Mutating a minibinder against a Micrococcales polyketide cyclase

The target was a polyketide cyclase from Micrococcales, possibly one domain of a larger protein.

Target sequence: MKYTQEIVVDVPRARFIELFDDPDNLPKWQSGLISFEPLSGEPGRPGAKSRLTFKRGKGTMEMIETITDRDLPDVFEATYDAKGVHNICRNEFHEAGSHATRWVAHNVFEFTGAMKFAGALFGKSFPKASYKYQEAFKAFAESQPKP

Starting binder, a helical design of 67 residues: SRRRRLRLLDKYLDEIIEFLEDNFGDPDDFADPDNAELIREFIEDPQKFIEDYPDKVDDALDELEDE

Predicted structure:
């Protein structure tokens, strides 16, 4: 399953990246994030793996993030792994004039085994969920004081 | 066949429900309204869902055969 979504965030790209690339900001826009645990590699660099734990409904959800490309301010790509689910998220950041950033997110979801059934039946929920993620960052970034 | 695919679904049903709960634990938070209701119905009673939505289930079952 593959889709591309984009959003315009009304902050200059340099400011966008400053906010986006700061791990202290993750809980401020990623609703339900309980913990970010570095597992291997140098945090923030290609090859780094981290365990993310989210509060979801009545329980928690874990996923493994692997950073696969970091060429900021232009590109950030990571993979996210949970049981039977592999997501590749490639982010591109384009200047949209001197005061805004166009964030393009390319998503690939690969389901294995029984998760193919869930993906086929409920797959329309993933693009909507991804876009809410982009909207949350937009709201966060635009609410921040100007540097 | 449909019968074989239903046996595969039944074998992995608990894992599928756990995945849905983990990713859509409150379906109203992350899915559109129509999908939110379908997800809740599947989690609450998968066998009734299979009976109630045979065309949706059959389309999704086709994905289980190829791996």
């Amino acid at each position: 399953m593959k889709y591309t979504q984009e959003i315009v965030v009304d902050v200059p790209r340099a400011r966008f990246i400053e906010l986006f690339d700061d791990p202290d900001n993750l809980p401020k826009w990623q609703s339900g994030l309980i913990s970010f645990e570095p597992l291997s590699g140098e945090p923030g660099r290609p090859g780094a793996k981290s365990r993310l734990t989210f509060k979801r409904g009545k329980g928690t959800m874990e996923m493994i993030e692997t950073i696969t490309d970091r060429d900021l301010p232009d590109v950030f790509e990571a993979t996210y792994d949970a049981k039977g689910v592999h997501n590749i998220c490639r982010n591109e950041f384009h200047e949209a004039g001197s005061h805004a950033t166009r964030w393009v997110a390319h998503n690939v979801f690969e389901f294995t085994g029984a998760m193919k059934f869930a993906g086929a039946l409920f797959g329309k929920s993933f693009p909507k969920a991804s876009y809410k993620y982009q909207e949350a960052f937009k709201a966060f970034a635009e609410s921040q004081p100007k540097p | 066949s449909r019968r074989r695919r239903l046996r595969l679904l039944d074998k992995y049903l608990d894992e599928i429900i756990e995945f849905l709960e983990d990713n859509f634990g409150d379906p109203d938070d992350f899915a559109d309204p129509d999908n939110a209701e379908l997800i809740r119905e599947f989690i609450e009673d998968p066998q009734k869902f299979i009976e109630d939505y045979p065309d949706k289930v059959d389309d999704a079952l086709d994905e289980l055969e190829d791996e």

The site centred on a helical stretch of the target from A114 to Y133, where F117, L121, F122 and F126 formed a hydrophobic surface bordered by lysines. Target M61, V85 and F109 lay on nearby strands, and target R56 and K83 on loops. All structures and binding effects described here were computed, and none was measured. Mutations were always in the binder, and target residues are marked as such.

Trial 1. Note on F19->D + A60->L + L64->F: predicted binding went down. F19, in helix 1, had rested against target V85, M115, A118 and F126, while A60 in helix 4 and L64 just beyond it both met target F117. The mutant gave no reliable pose. A carboxylate in the hydrophobic surroundings of F19 was a plausible cost, but the mutations could not be separated. The starting design remained the running best.

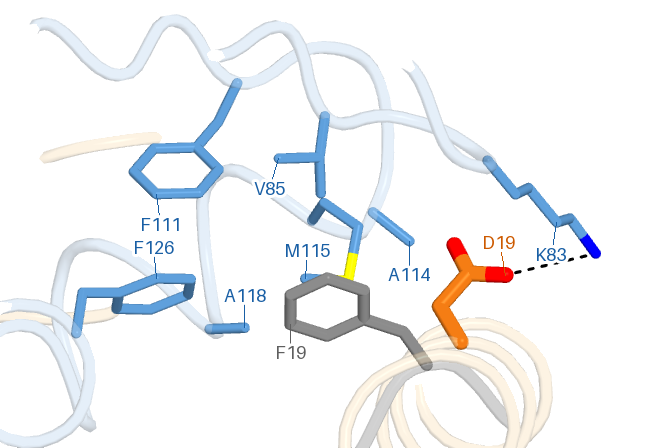
F19->D near target V85, M115, A118 and F126, with the old side chain gray, the new one orange and target residues blue. These views use one predicted model apiece and draw its polar contacts as dashes; the discussion ignores those that don't recur across predictions.

Trial 2. Given D22->N + F30->Y, the model expected improved binding. Position 22, in helix 1, lost its charge and kept its contact with target M61. In the following loop, F30 had touched target A129; Y30 did too, while also reaching target K132 and forming a main-chain hydrogen bond with target A129. That bond did not use the new hydroxyl, so the loop may have settled differently. Neither mutation could be credited alone, and both were carried forward.

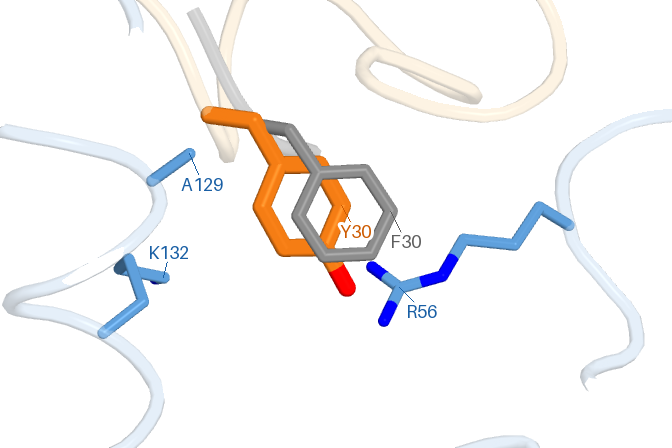
F30->Y with target R56, A129 and K132.

Trial 3. The thing to know about I39->W + A60->N + L64->V is that it greatly weakened the predicted interaction. I39, in helix 2, had contacted target F122, A60 had met target F117 and L121, and L64 had met target A114 and F117. The binder could no longer be placed with confidence. Added bulk at 39, polarity at 60 or shorter reach at 64 might each have spoiled the hydrophobic fit. None was kept.

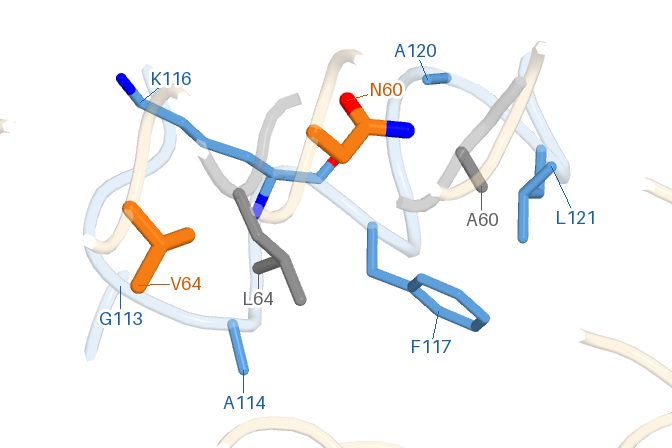
L64->V + A60->N with target A114, F117, A120 and L121.

Trial 4. Note on E21->H + D28->N + F49->L: computed binding fell sharply. E21 in helix 1 had only grazed target R56 and G57, as loop residue D28 had grazed target K128. F49, in helix 3, had lain against target L121 and F122. No dependable pose emerged. Losing the ring was one likely cause, though removing acids near basic target residues may also have mattered. The running best stood.

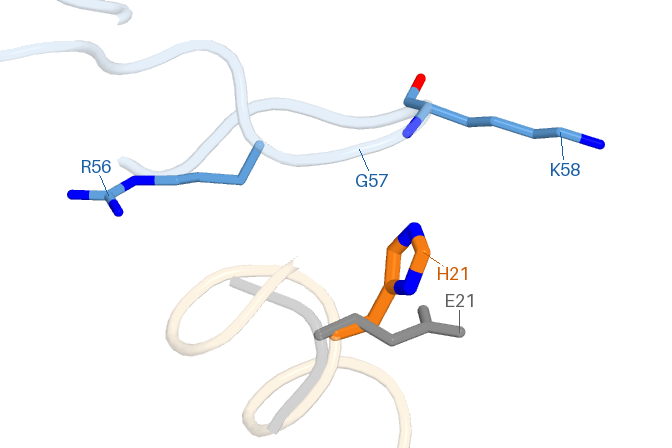
E21->H beside target R56, G57 and K58.

Trial 5. Given A60->L alone, the model expected greatly diminished binding. The alanine methyl had sat against target F117 and L121, and with leucine the complex could not be modelled confidently. Since leucine is also hydrophobic, the likely problem was size: helix 4 seemed to approach too closely to admit more than a small side chain. A60 was retained.

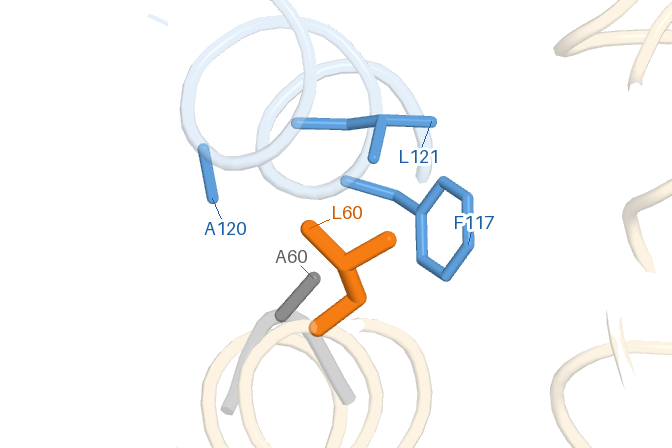
A60->L with target F117, A120 and L121.

Trial 6. The thing to know about I39->K is that it weakened the modelled interaction. Lysine still touched target F122, and L20 gained a contact with target A118, but Y30 lost its packing and hydrogen bond with target A129. A flexible, charged chain probably suited the target ring less well than isoleucine, and the disturbance appeared to reach the binder's loop. The mutation was dropped.

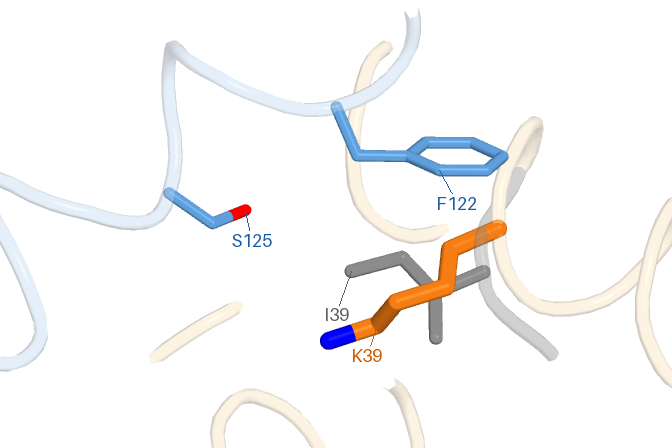
I39->K with target F122 and S125.

Trial 7. Note on F19->H + N23->D: predicted binding went down. H19 kept target M115 and reached target K83 but gave up target V85, A118 and F126. Further along helix 1, position 23 exchanged target F126 for target M61 and a backbone hydrogen bond to target R56. D28 gained a backbone hydrogen bond to target K132, but the new polar contacts apparently did not repay the lost hydrophobic ones. Neither mutation was kept.

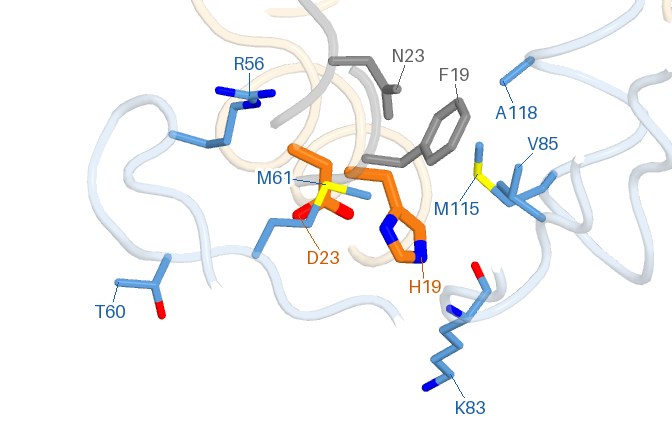
F19->H + N23->D with target R56, M61, K83, V85 and M115.

Trial 8. Given E15->Q + A60->T + L61->E, the model expected much poorer binding. E15, in helix 1, had formed a salt bridge with target K83, and A60 and L61 had both met target F117. There was no trustworthy pose to inspect. Neutralising the salt bridge, adding a branch at 60 and placing an acid against a phenyl ring were all possible costs. The running best was unchanged.

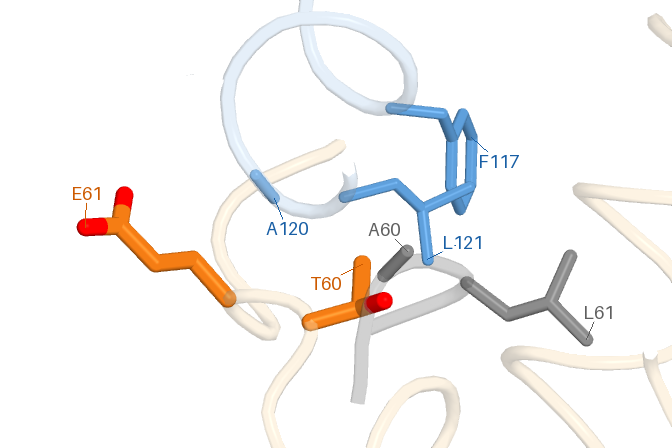
A60->T + L61->E with target F117, A120 and L121.

Trial 9. The thing to know about E63->Q is that it left the predicted interaction about the same. In helix 4, E63 had touched target K116 and A120. Q63 kept only the latter, while I16 picked up target M115. The glutamate had made no salt bridge with the lysine, which may explain why its charge seemed dispensable. The mutation was not adopted.

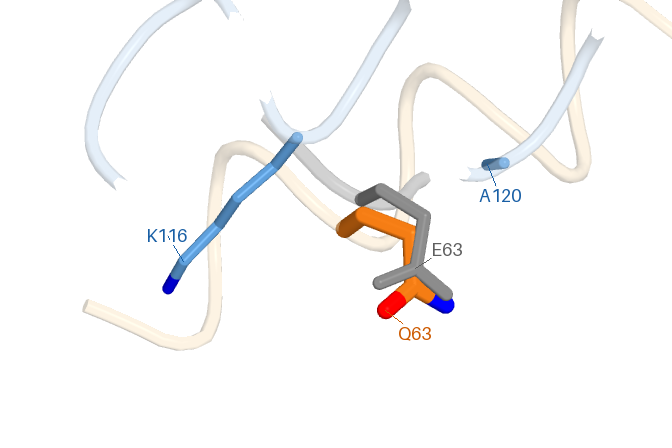
E63->Q with target K116 and A120.

Trial 10. Note on F42->M + F49->M: computed binding dropped steeply. From helices 2 and 3, these rings had together covered target F117, L121 and F122. The double mutant had no credible pose. Methionine preserves hydrophobicity but lacks a flat, rigid face, so ring shape probably mattered at one or both positions. Both phenylalanines stayed.

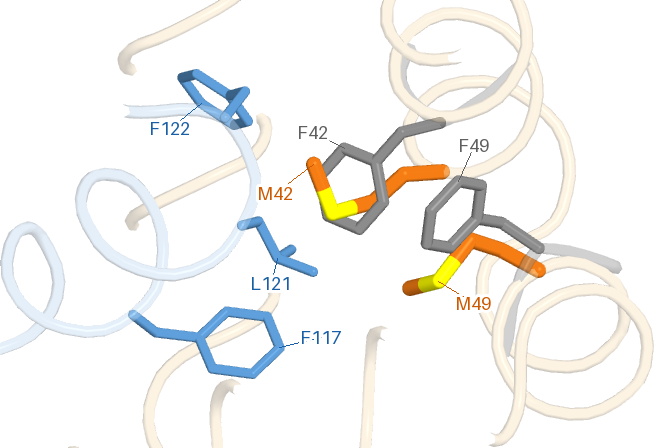
F42->M + F49->M with target F117, L121 and F122.

Trial 11. Given I16->V, the model expected diminished binding. I16, in helix 1, had spanned target A114 and F117, whereas valine, one carbon smaller, reached only the alanine. The main-chain bond between Y30 and target A129 also disappeared. The longer side chain seemed to fill this space better, and I16 was retained.

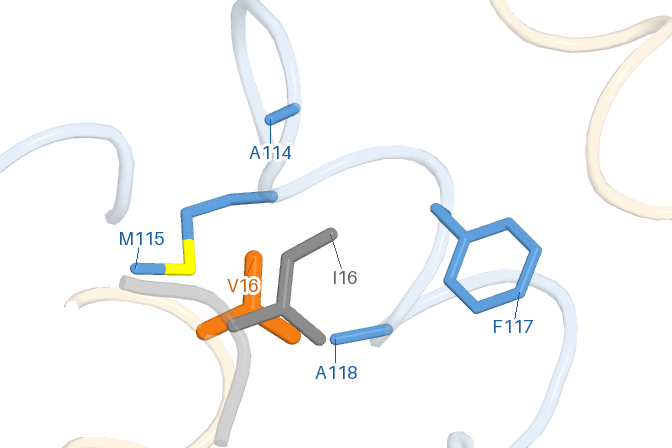
I16->V with target A114, M115, F117 and A118.

Trial 12. The thing to know about N22->D + L64->F is that it weakened the computed interaction. N22 had leaned on target M61, but D22 merely brushed it and target R56 and T60. F64 kept target F117 and lost target A114. In the binder's loop, Y30 and A31 lost their backbone hydrogen bonds to target A129 and K128, respectively. Either mutation could have loosened the fit, and both were discarded.

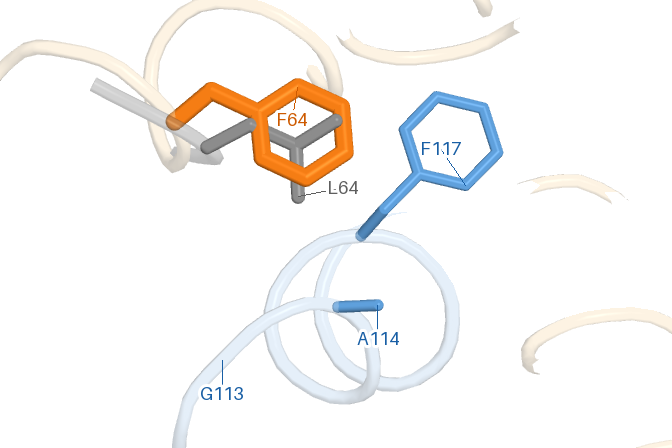
L64->F with target G113, A114 and F117.

Trial 13. Note on A60->W: predicted binding went down by a wide margin. With an indole replacing the methyl beside target F117 and L121, no convincing pose was found. As with leucine, crowding was the simplest inference. The running best stood.

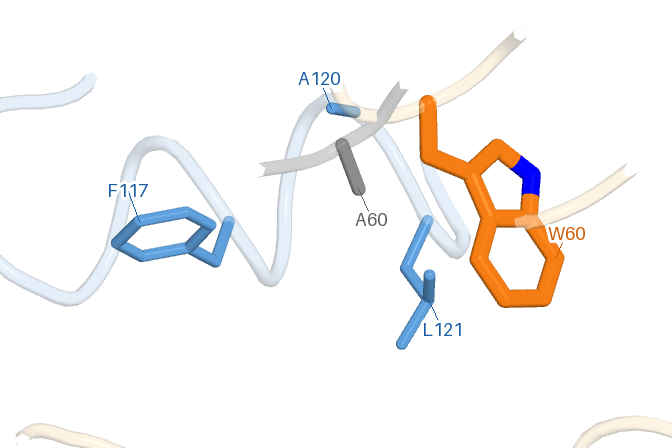
A60->W with target F117, A120 and L121.

Trial 14. Given I39->V + F42->I + L64->F, the model expected greatly diminished binding. I39 and F42 had shared target F122, while F42 and L64 had shared target F117. The mutant's placement was too uncertain to read contacts from. Every replacement was hydrophobic, which suggested that this patch needed particular shapes as well as nonpolar chemistry. None was carried forward.

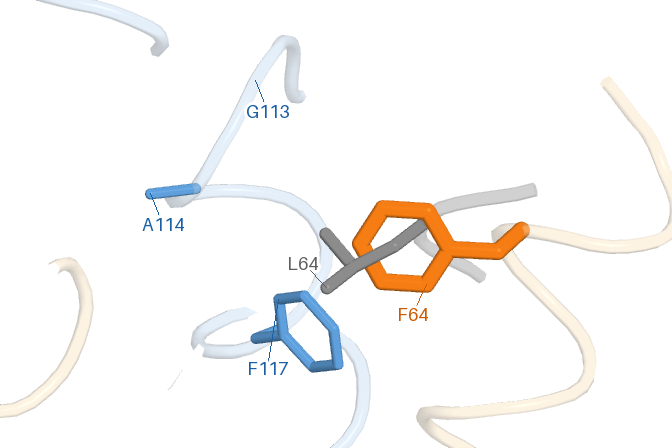
L64->F beside target G113, A114 and F117.

Trial 15. The thing to know about A31->K is that it weakened the predicted interaction. Loop residue A31 had made a backbone hydrogen bond to target K128, whereas K31 held no lasting contact. Y30 also let go of target A129, although D29 gained a salt bridge with target K132. A positive charge near the target's lysines may have displaced the loop. A31 was retained.

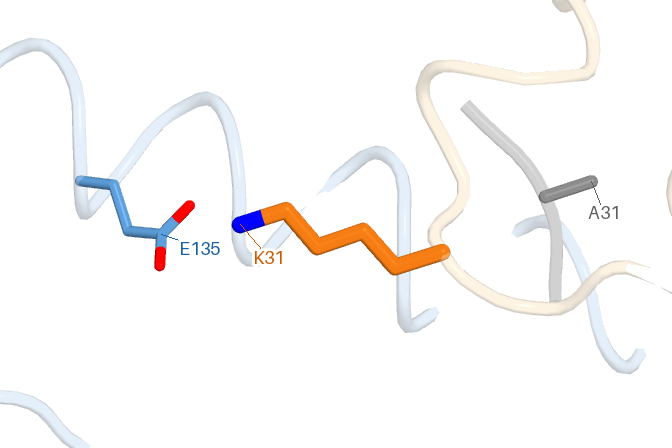
A31->K with target E135, the old binder laid onto the new pose.

Trial 16. Note on N23->F: predicted binding went up. N23 had touched only target F126, while the ring also reached target F109 and A129, apparently filling a hydrophobic recess that the small amide could not. Nearby, I16 shifted from target F117 to M115, F19 shifted from target A118 to M61, and L20 took up target A118. The main-chain bond from Y30 to target A129 was lost, so it was evidently not essential. F23 joined the running best.

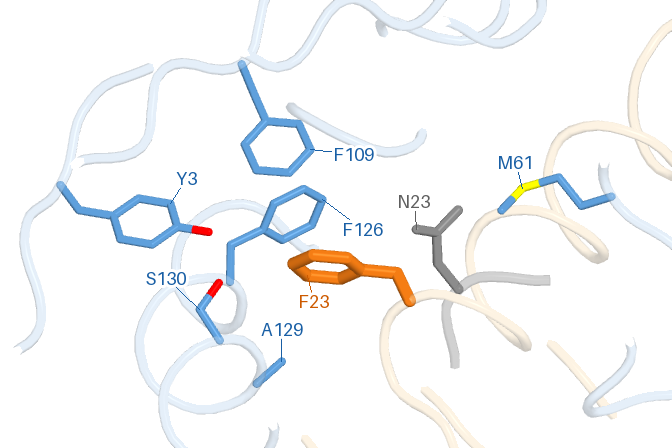
N23->F with target Y3, M61, F109, F126 and A129.

Trial 17. Given Y12->D + F23->N + Y30->F, the model expected far weaker binding. Position 12, in helix 1, still touched target A114, and F30 kept target K132 and added target A129. N23, however, left target F109, F126 and A129 for target M61 and a backbone hydrogen bond to target R56. F19 also lost target M61 and F111. Emptying the recess probably contributed, though the other mutations may have deepened the loss. The set was dropped.

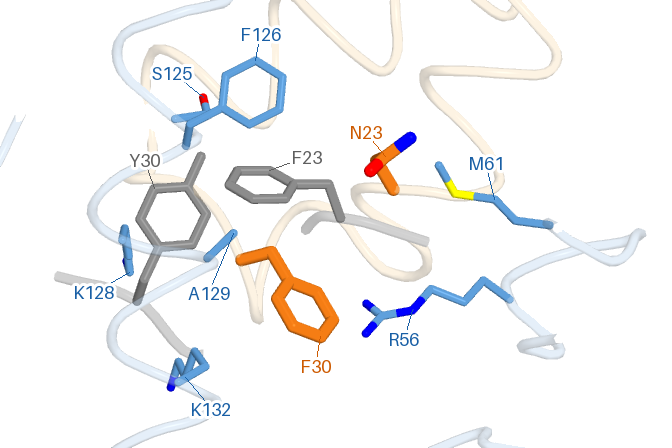
F23->N + Y30->F with target R56, M61, F126, A129 and K132.

Trial 18. The thing to know about Y12->H + P33->I + E63->A is that it strengthened the modelled interaction. H12 kept target A114, and position 63 moved from target A120 to K116. Loop residue P33 had made no persistent contact, but I33 lay against target K128. D32 gained a salt bridge with target K132 as Y30 left that lysine, and D34 and F23 gained backbone hydrogen bonds to target S125 and R56, respectively. Removing proline may have let the loop adjust, but no variant isolated this. All three mutations were carried forward.

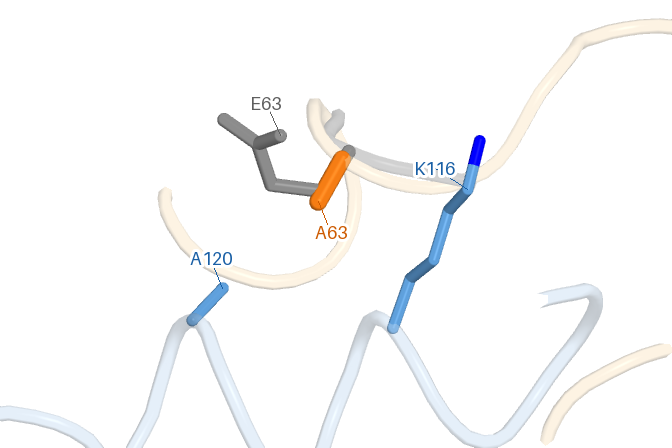
E63->A with target K116 and A120.

Trial 19. Note on F23->W + A63->E: computed binding went down. W23 kept target F109, F126 and A129 and the backbone hydrogen bond to target R56, but lost the one to target Y133. Position 63 returned from target K116 to A120. The indole may have fitted less neatly, though these modest changes did not settle the cause. Neither mutation was kept.

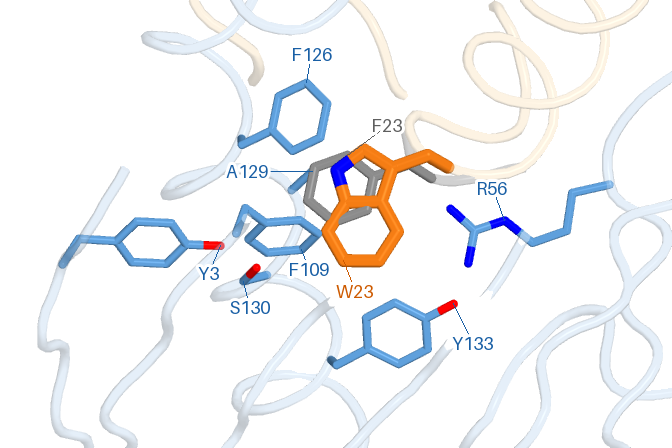
F23->W with target R56, F109, F126, A129 and Y133.

The overall best came from trial 18. It carried Y12->H + D22->N + N23->F + F30->Y + P33->I + E63->A, had a confidently modelled interface and was predicted to bind far better than the start.

Final sequence: SRRRRLRLLDKHLDEIIEFLENFFGDPDDYADIDNAELIREFIEDPQKFIEDYPDKVDDALDALEDE

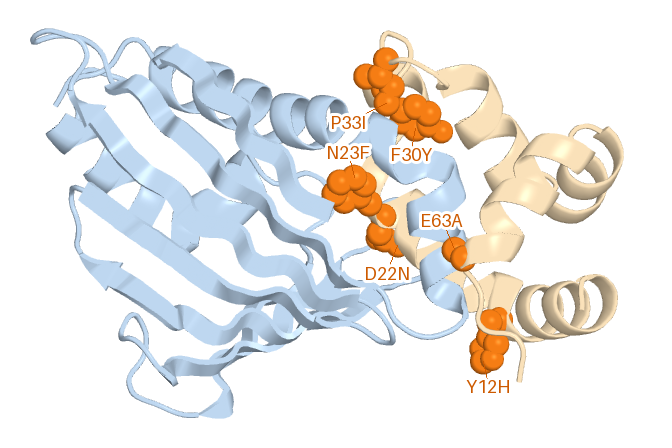
The whole final complex, with the target pale blue, the binder pale orange and side chains that differ from the start as orange spheres.

For this target, the predictions favored a closely fitted hydrophobic face. In helix 1, they favored phenylalanine at 23 against target F109, F126 and A129, the only gain traced to a single mutation, and isoleucine over valine at 16. F19 covered target M61, V85, F111, M115 and F126. Around target F117, L121 and F122, the favored arrangement was a small alanine at 60, a nonpolar isoleucine at 39, rings at 42 and 49, and leucines at 61 and 64. The evidence for 19, 42, 49, 61 and 64 came only from contacts and combined mutations.

At the rim, the best model paired binder E15, D29, D32 and E65 with target K83, R56, K132 and K116, respectively, and placed a neutral N22 by target M61 and I33 by target K128. The predictions argued against bulk at 60 and lysine at 31 or 39 and, less directly, against polar replacements in the hydrophobic face or trading its rings for aliphatic chains.